# Designing a minibinder against bacterial proline racemase

The site on this bacterial proline racemase is a chemical patchwork. A helix displays small alanines among an isoleucine and several charged side chains, a leucine and a tyrosine lie alongside, and nearby loops offer backbone groups for hydrogen bonding. A binder has to cover the nonpolar parts while leaving the polar ones with either water or a suitable partner.

The target sequence: MPNDNFNRLSTKFAPDRRKPGPSHSRLRSLEVIDTQAGGDVSRIVLGGIDKLEGRSVLEKMRYLERHGDGLRRLLLSEPYGDPAMSVNLVVEPSHPQAQAGYIIMEAMGYPMYSGSNTICTATTILQSGWVPMQEGRQELVLESPAGLAHITAQNRDGRVESITTQGEPAFVAARGLVVEVPLYGKVVYDVVWSGAYFALVDATAVGFKLTQEESIALTAFGDAFVRAVRAEFAEEHPELGKVGPLPFAHFMGPVEKVDKDGFQARSATYVHPGVICRSPTGTGTSARLALMYENGEITDGQWLETISPRNTRFIGTVIGAAKVGKYKAMHSHITGRAWTLAHLKMVVDLDDPMVDISDLEHLFSRSGH

The starting design, a 68-residue minibinder: MKRYIFEFDSRQAALDAYAELYHRYRQRGYEVIHVDEGLRLIDADGRERLVRVKLKKRGDKWYLFVEV

The predicted pose of the binder on its target:
């Protein structure tokens, strides 16, 4: 061998890897795959948690919320996680049509459904082999706390290239509103519900091309704008009631037709406080679609590709008309791609003073010690 | 009290400078609130400060007046 001294030095300093480190009964482990869709990070928990009590995914979510909330706090707090992530716990489904179930955990609680989390979870379920992958088009049914999620995957060479899933019906709540924004002046906007309230603003009218270089300016404007909108807009959802202060702005770049049935637009989503999302967001794309649908600019079967300042993308497709309370609404599908970031075996020592074991310890799978 | 006057060729350039000021205070750990008088800063102890900011056009130039 050409480098005999290198081999001797490597052997001399290499630890003995045949001896595992100490183990004791208070160590727990989680099987985790981290992903992102359009820059939205989703952590997928595939193992290490016992079967939750409950006859449905919804009931298992309620059990977790009431008696196991320590898991959410653990995985969304430093040093084990980050509050900006989403976490999806894969569970056994209850519905005979569903091939797997999942529970979504975020810093704010337990969302009943989320398009980007569904994209990431479905991708991971197929790519991990939890459900066998088929080449080409594959239909998949998952059980969310909101019920069945019907998913279409496009697969090639053992990879999921896209996931299409349904969004909540979206509706235009108000049009042509004007707010005075400190220093920035008068801003014209619309309000759309697409899973949350969005204030939609014409990006050209407020001086943005929606590029990454504008990130600081978009953030400052978004903060000032959403604060001003919140002072004047407090509408309840017609079916859900109180839904909290409006959390989002969506910057609308010009729409360009790029296909007989397809459009593109640069887009940015501001999240209060002080964040420009890495993606256009699925809900932001749905909000834009609903406004275009109301204006007669897009119709059933047509699609819009939204492009963020970071050039990440979502596609929203109009499915058809819907109704939400008194509002005319629109059904849509959201199409995106998830990317694997890491395969992790996360180790949790229940004796670690950084670990809050309340509503947590009983959840872990027990293994022979 | 310190006073600064910045000159710009456009309104958007002045607003970009204002956004940079907002960003710098956030990076220093303040909660930063846009108010009519400028930027209200809240530090970790809950103490408040006001950075006064005015935007004015004079001739074909734009000015950002900042009082810290």
């Amino acid at each position: 061998m050409p480098n005999d001294n290198f081999n001797r030095l490597s052997t001399k300093f290499a630890p003995d890897r045949r001896k595992p480190g100490p183990s004791h009964s208070r160590l727990r482990s989680l099987e985790v795959i981290d992903t992102q869709a359009g820059g939205d990070v989703s952590r997928i928990v595939l193992g290490g948690i016992d079967k939750l009590e409950g006859r449905s995914v919804l009931e298992k979510m309620r059990y977790l919320e009431r008696h196991g909330d320590g898991l959410r706090r653990l995985l969304l707090s430093e040093p084990y996680g980050d509050p900006a992530m989403s976490v999806n716990l894969v569970v056994e489904p209850s519905h005979p049509q569903a091939q797997a179930g999942y529970i979504i955990m975020e810093a704010m609680g337990y969302p009943m459904y989320s398009g980007s989390n569904t994209i990431c979870t479905a991708t991971t379920i197929l790519q991990s082999g939890w459900v066998p992958m088929q080449e080409g088009r594959q239909e998949l049914v998952l059980e969310s706390p909101a019920g069945l999620a019907h998913i279409t995957a496009q697969n090639r060479d053992g990879r999921v290239e896209s996931i299409t899933t349904q969004g909540e019906p979206a509706f235009v709540a108000a049009r042509g509103l004007v707010v005075e924004v400190p220093l920035y002046g008068k801003v014209v906007y619309d309000v759309v519900w697409s899973g949350a309230y969005f204030a939609l603003v014409d990006a050209t009218a407020v001086g943005f091309k929606l590029t990454q270089e504008e990130s600081i300016a978009l953030t400052a404007f978004g903060d000032a704008f959403v604060r001003a909108v919140r002072a004047e807009f407090a509408e309840e959802h017609p079916e859900l009631g109180k839904v909290g202060p409006l959390p989002f702005a969506h910057f609308m770049g010009p729409v360009e037709k790029v296909d007989k049935d397809g459009f593109q637009a640069r887009s940015a989503t501001y999240v209060h406080p002080g964040v420009i999302c890495r993606s256009p967001t699925g809900t932001g794309t749905s909000a834009r679609l609903a406004l275009m649908y109301e204006n007669g600019e897009i119709t059933d079967g047509q699609w819009l590709e939204t492009i963020s300042p970071r050039n990440t993308r979502f596609i929203g497709t109009v499915i058809g008309a819907a109704k939400v309370g008194k509002y005319k609404a629109m059904h849509s599908h959201i199409t995106g791609r998830a990317w694997t970031l890491a395969h992790l075996k996360m180790v949790v020592d229940l004796d670690d003073p950084m670990v809050d074991i309340s509503d947590l310890e009983h959840l872990f799978s027990r293994s022979g010690h | 009290m310190k006073r600064y006057i910045f000159e710009f060729d456009s309104r958007q350039a002045a607003l970009d400078a204002y956004a940079e000021l907002y960003h710098r205070y956030r990076q220093r750990g303040y909660e930063v609130i846009h108010v009519d008088e400028g930027l209200r800063l809240i530090d970790a102890d809950g103490r408040e400060r006001l950075v006064r900011v005015k935007l004015k056009k004079r001739g074909d130039k734009w000015y950002l007046f900042v009082e810290v």

All structures and binding effects here are model predictions, and experiments might show something different.

Residues numbered up to 68 belong to the binder, and higher numbers to the target. At the start, the binder's first helix lays L15 and Y18 against the target's L183 and Y184, and sets A19, Y22 and H23 along the target helix. R11 and R26 make hydrogen bonds to target backbone, while I33, H34, V53 and L55 add contacts from the binder's strands. Each step makes swaps in the template, the best design so far, and is judged against it. The swaps come in pairs, so the role of either one is an inference.

Step 1. V32I/I33P is predicted to weaken binding greatly. Both positions lie in the binder's second strand, where I33 rests against the target's R227 and V32 only grazes D223 and R227. The variant cannot be placed reliably on the target. Proline lacks the backbone NH used in strand pairing, so a distorted sheet is a plausible cause. The starting design remains the template.

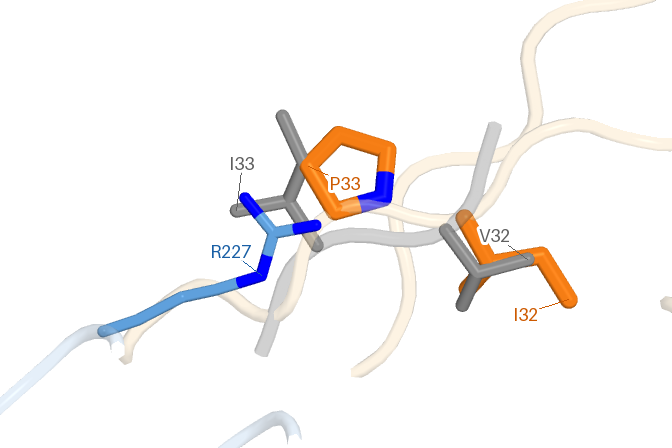
V32I/I33P near target R227, with old side chains in gray, new ones in orange and target residues in blue. In every panel, a dashed line is a polar contact in that particular model; the text counts only contacts that most of the models share.

Step 2. With Q12V/E31W, the design is predicted to bind much more weakly. Q12, in the first helix, brushes the target loop at V206 and G207, while E31 in the second strand has no lasting contact. No trustworthy complex emerges for the variant, and such light contacts do not explain the loss, though both swaps put hydrophobic groups where polar ones may be better suited. Neither is kept.

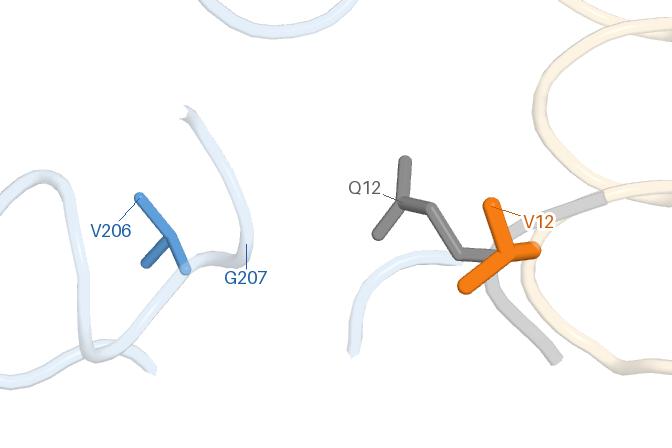
Q12V beside target V206 and G207.

Step 3. A19L/L55F is predicted to be severely damaging. In the template, the methyl group of A19 sits against I216 and A217 on the target helix, and L55 reaches from the fourth strand to L183. Both swaps add bulk where the surfaces already meet. Crowding is a reasonable guess, although the variant's position is too uncertain to show it. The template stays as it is.

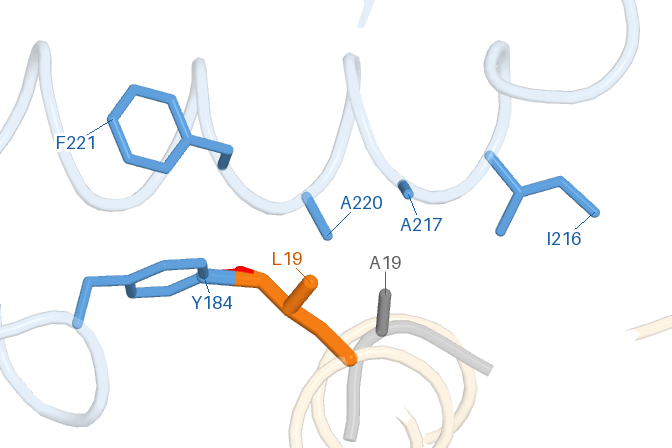
A19L among target Y184, I216, A217, A220 and F221.

Step 4. Y22W/D36N is predicted to strengthen binding. Y22 lies across T219, A220 and D223 of the target helix and hydrogen-bonds to D223. W22 covers the same residues without that bond, suggesting that a broader ring is worth more here than the hydroxyl. Loop residue 36 just skims P182 before and after. Elsewhere, H34 gains contact with P182, and R26 loses its hold on G274. This variant becomes the template.

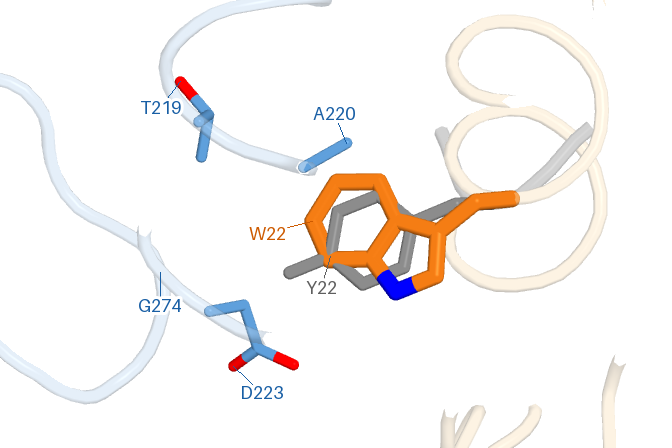
Y22W with target T219, A220, D223 and G274.

Step 5. After A19Q/H34Y, the design is predicted to bind far more weakly. The template's H34, in the second strand, fits against the target's P182 and A224 and hydrogen-bonds to the backbone of A220. Tyrosine may be too long to do the same, and glutamine may crowd the spot beside I216 and A217 where alanine sits. With no dependable placement for the variant, either could be responsible. Both are dropped.

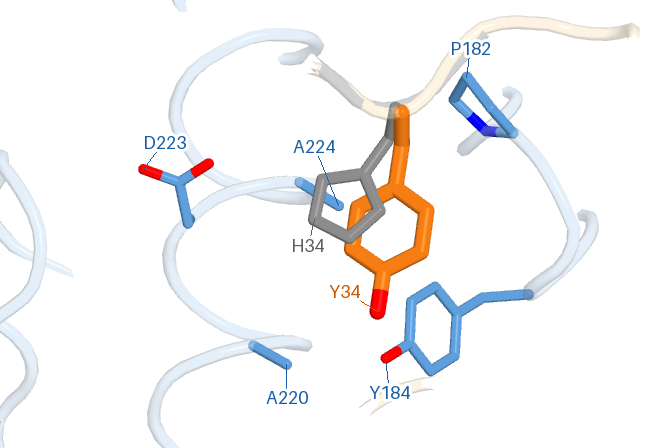
H34Y overlaid on the template's pose, near target P182, Y184, A220, D223 and A224.

Step 6. W22F/H23Y is predicted to weaken binding sharply. F22 still meets the target's A220 and D223 but no longer reaches T219, while Y23 leans on I216 just as histidine does. The visible difference is reduced coverage of the target helix, which fits a preference for a large ring at 22, though a cost from Y23 cannot be excluded. The template keeps W22 and H23.

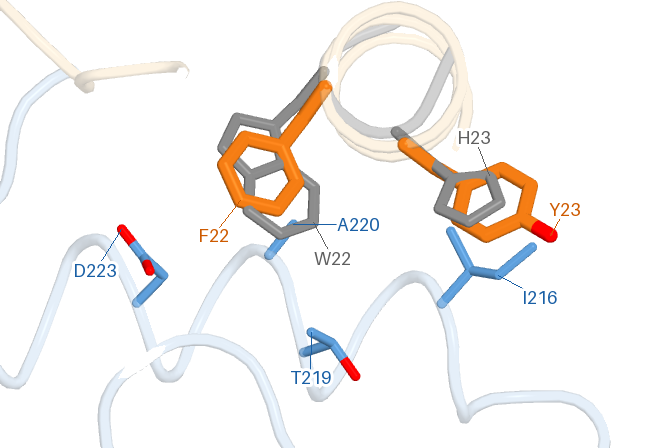
W22F/H23Y against target I216, T219, A220 and D223.

Step 7. The pair R11S/E20D is predicted to be highly damaging. R11, near the start of the first helix, hydrogen-bonds to the backbone of the target's Y184, whereas the much shorter serine finds no steady partner. Residue 20 stays at the fringe of I216. The lost bond is the likeliest cause, and both new residues also favor helices less than those they replace. The pair is discarded.

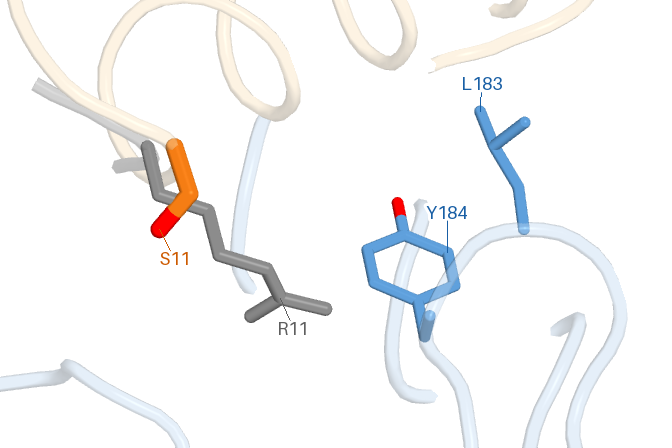
R11S next to target L183 and Y184.

Step 8. The E31K/V53S variant is predicted to bind more weakly. E31 has a faint contact with the target's R227 that disappears with lysine, as might be expected of two positive charges. In the fourth strand, serine grazes L183 as valine does, but is a poorer match for a leucine and for a strand. I33 gains contact with R227, apparently too little to compensate, and the template is unchanged.

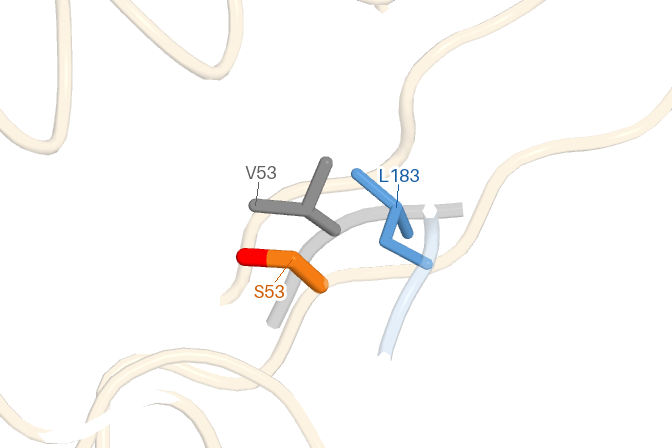
V53S near target L183.

Step 9. A19R/V35H is predicted to weaken binding by a wide margin. Arginine puts a long, charged chain where A19 meets the target's I216 and A217, and histidine replaces a second-strand valine at the edge of P182. The variant has no reliable bound arrangement. The result is consistent with limited room at position 19, as with leucine and glutamine, and neither swap carries forward.

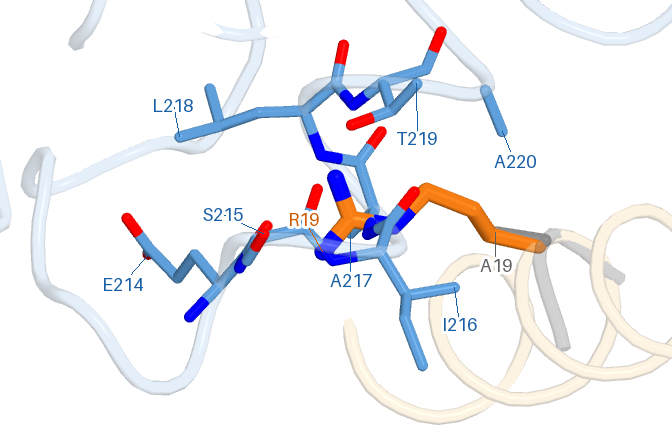
A19R overlaid on the template's pose, along target residues E214 to A220.

Step 10. With W22N/N36E, the design is predicted to bind much more weakly. Asparagine is too small to replace the ring that spans the target's T219, A220 and D223, while N36 has only a glancing contact with P182 to lose. The new contacts cannot be determined with confidence, but losing the ring seems the more probable cause, in line with step 6. The template stands.

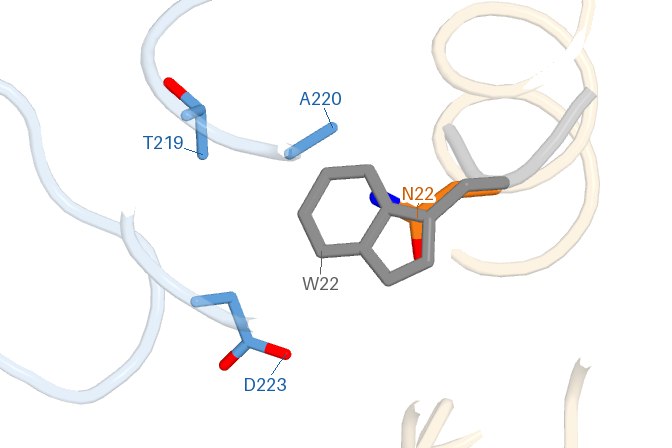
W22N facing target T219, A220 and D223.

Step 11. S10T/Q12R is predicted to be advantageous. In the template, Q12 simply rests against the target's G207. R12 hydrogen-bonds to that residue's backbone, lies along F208 and forms a salt bridge with E214. Arginine suits such a spot because its long hydrocarbon stem ends in a charged hydrogen-bond donor. Loop residue 10 has no steady target contact in either form, so R12 probably supplies the gain, even as A19 slips away from A217. Both swaps enter the template.

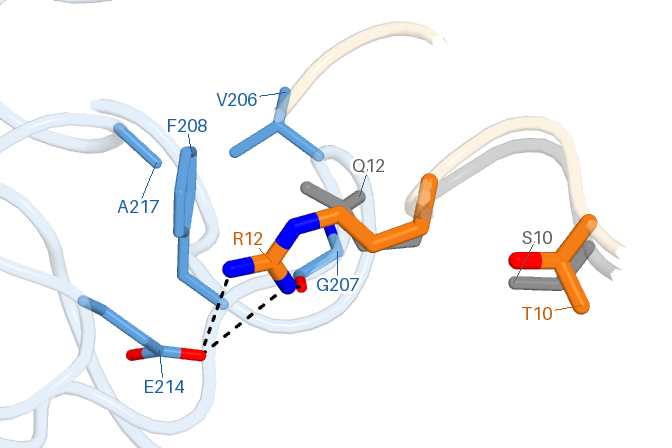
S10T/Q12R with target V206, G207, F208, E214 and A217.

Step 12. R12Y/I33V is predicted to weaken binding substantially. Y12 touches the target's V206 and G207 but gives up the backbone hydrogen bond, the F208 contact and the salt bridge to E214. Residue 33 remains marginal to R227. Merely covering this loop seems a poor substitute for pairing with its polar groups, and the template retains R12 and I33.

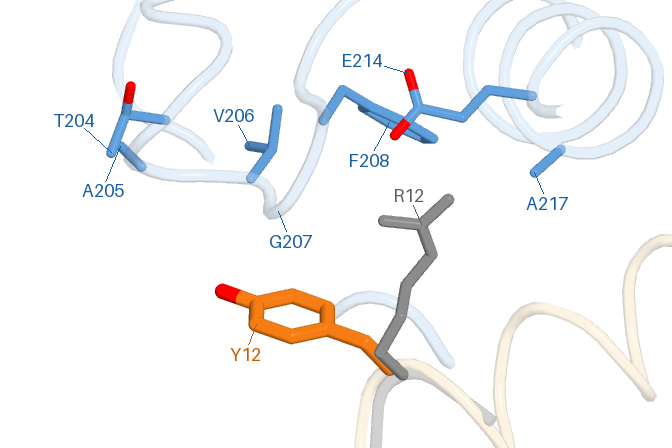
R12Y near target V206, G207, F208 and E214.

Step 13. A19F/I33Q is predicted to be very damaging. F19 loses alanine's contact with the target's I216 and meets A217, A220 and F221 instead. Meanwhile Y18 leaves Y184 and R11 settles against it, hinting that the ring shifts how the binder's helix sits. Q33, like isoleucine, hardly reaches R227. A larger side chain can evidently touch more of the target without improving the design. Both swaps are set aside.

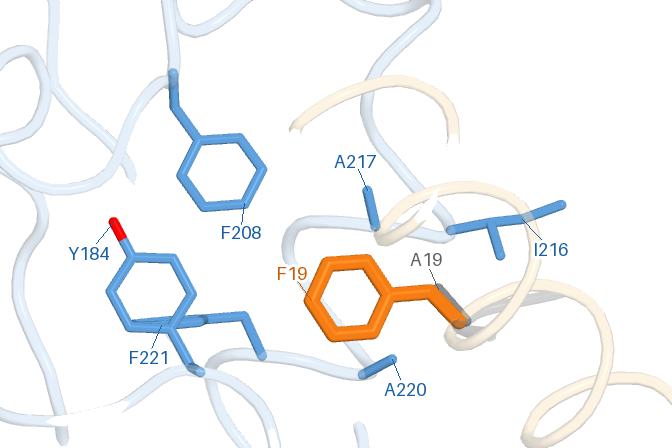
A19F among target Y184, F208, I216, A217, A220 and F221.

Step 14. The L15Y/E20A variant is predicted to bind far more weakly. Y15 keeps leucine's contact with the target's Y184 and adds L183, residue 20 still only brushes I216, and A19 regains A217. These contacts do not explain the loss. The tyrosine hydroxyl may be awkward to bury, but that is speculation. The template does not change.

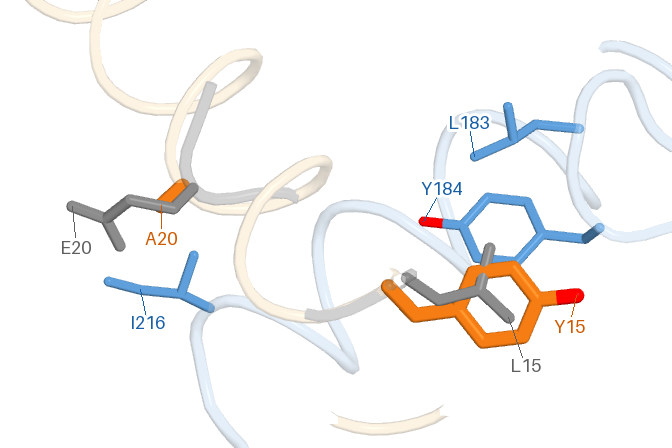
L15Y/E20A with target L183, Y184 and I216.

Step 15. With Y18I/V35T, the design is predicted to bind more tightly. Y18 lies against the target's L183 and Y184, whereas I18 only skims L183, and T35 lightly touches P182 and L183. The gains appear elsewhere: A19 recovers A217, and E31 forms a salt bridge with R227. H34 now rests against A220, losing its hydrogen bond there and its contacts with P182 and D223. A smaller residue at 18 may let the binder settle differently. This variant becomes the template.

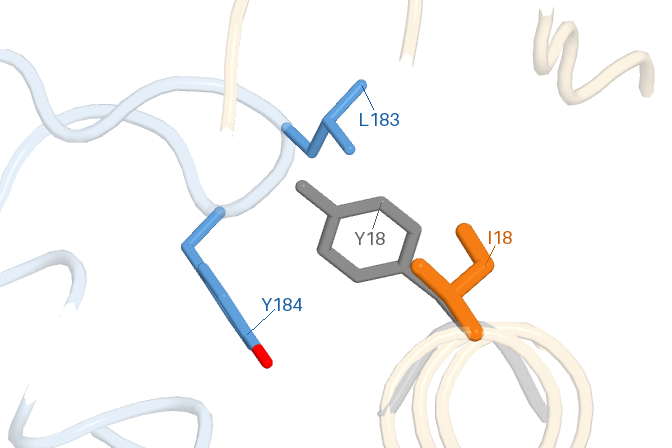
Y18I beside target L183 and Y184.

The best design overall carries S10T/Q12R/Y18I/Y22W/V35T/D36N and is predicted to bind far more tightly than the start. In its confidently modelled interface, R11 hydrogen-bonds to the backbone of the target's L183, and R26 again reaches the backbone of G274.

The final sequence: MKRYIFEFDTRRAALDAIAELWHRYRQRGYEVIHTNEGLRLIDADGRERLVRVKLKKRGDKWYLFVEV

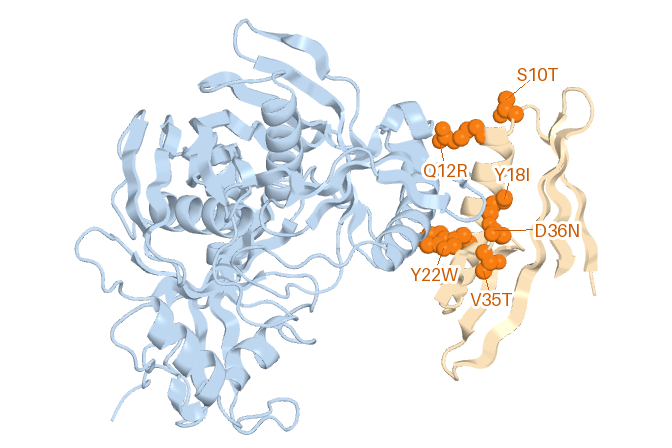
The whole final complex, with the target in pale blue, the binder in pale orange and side chains that differ from the start as orange spheres.

So what does this target want? Along its helix, the predictions favor a broad aromatic ring at binder position 22, covering T219, A220 and D223, and a small alanine at 19, against I216 and A217. H23 adds contact with I216, L15 meets Y184, and H34 lies against Y184, A220 and A224. Around that center, they favor charged side chains with specific partners: R12 for the G207 backbone and E214, R11 and R26 for target backbone, and E31 for R227.

With the caution that no swap is tested alone, the predictions argue against enlarging residue 19, shrinking the ring at 22, replacing the arginines at 11 and 12, reversing the charge at 31 or putting proline in the second strand. They favor side chains sized to the surface beneath them, with polar groups placed where the target offers a partner.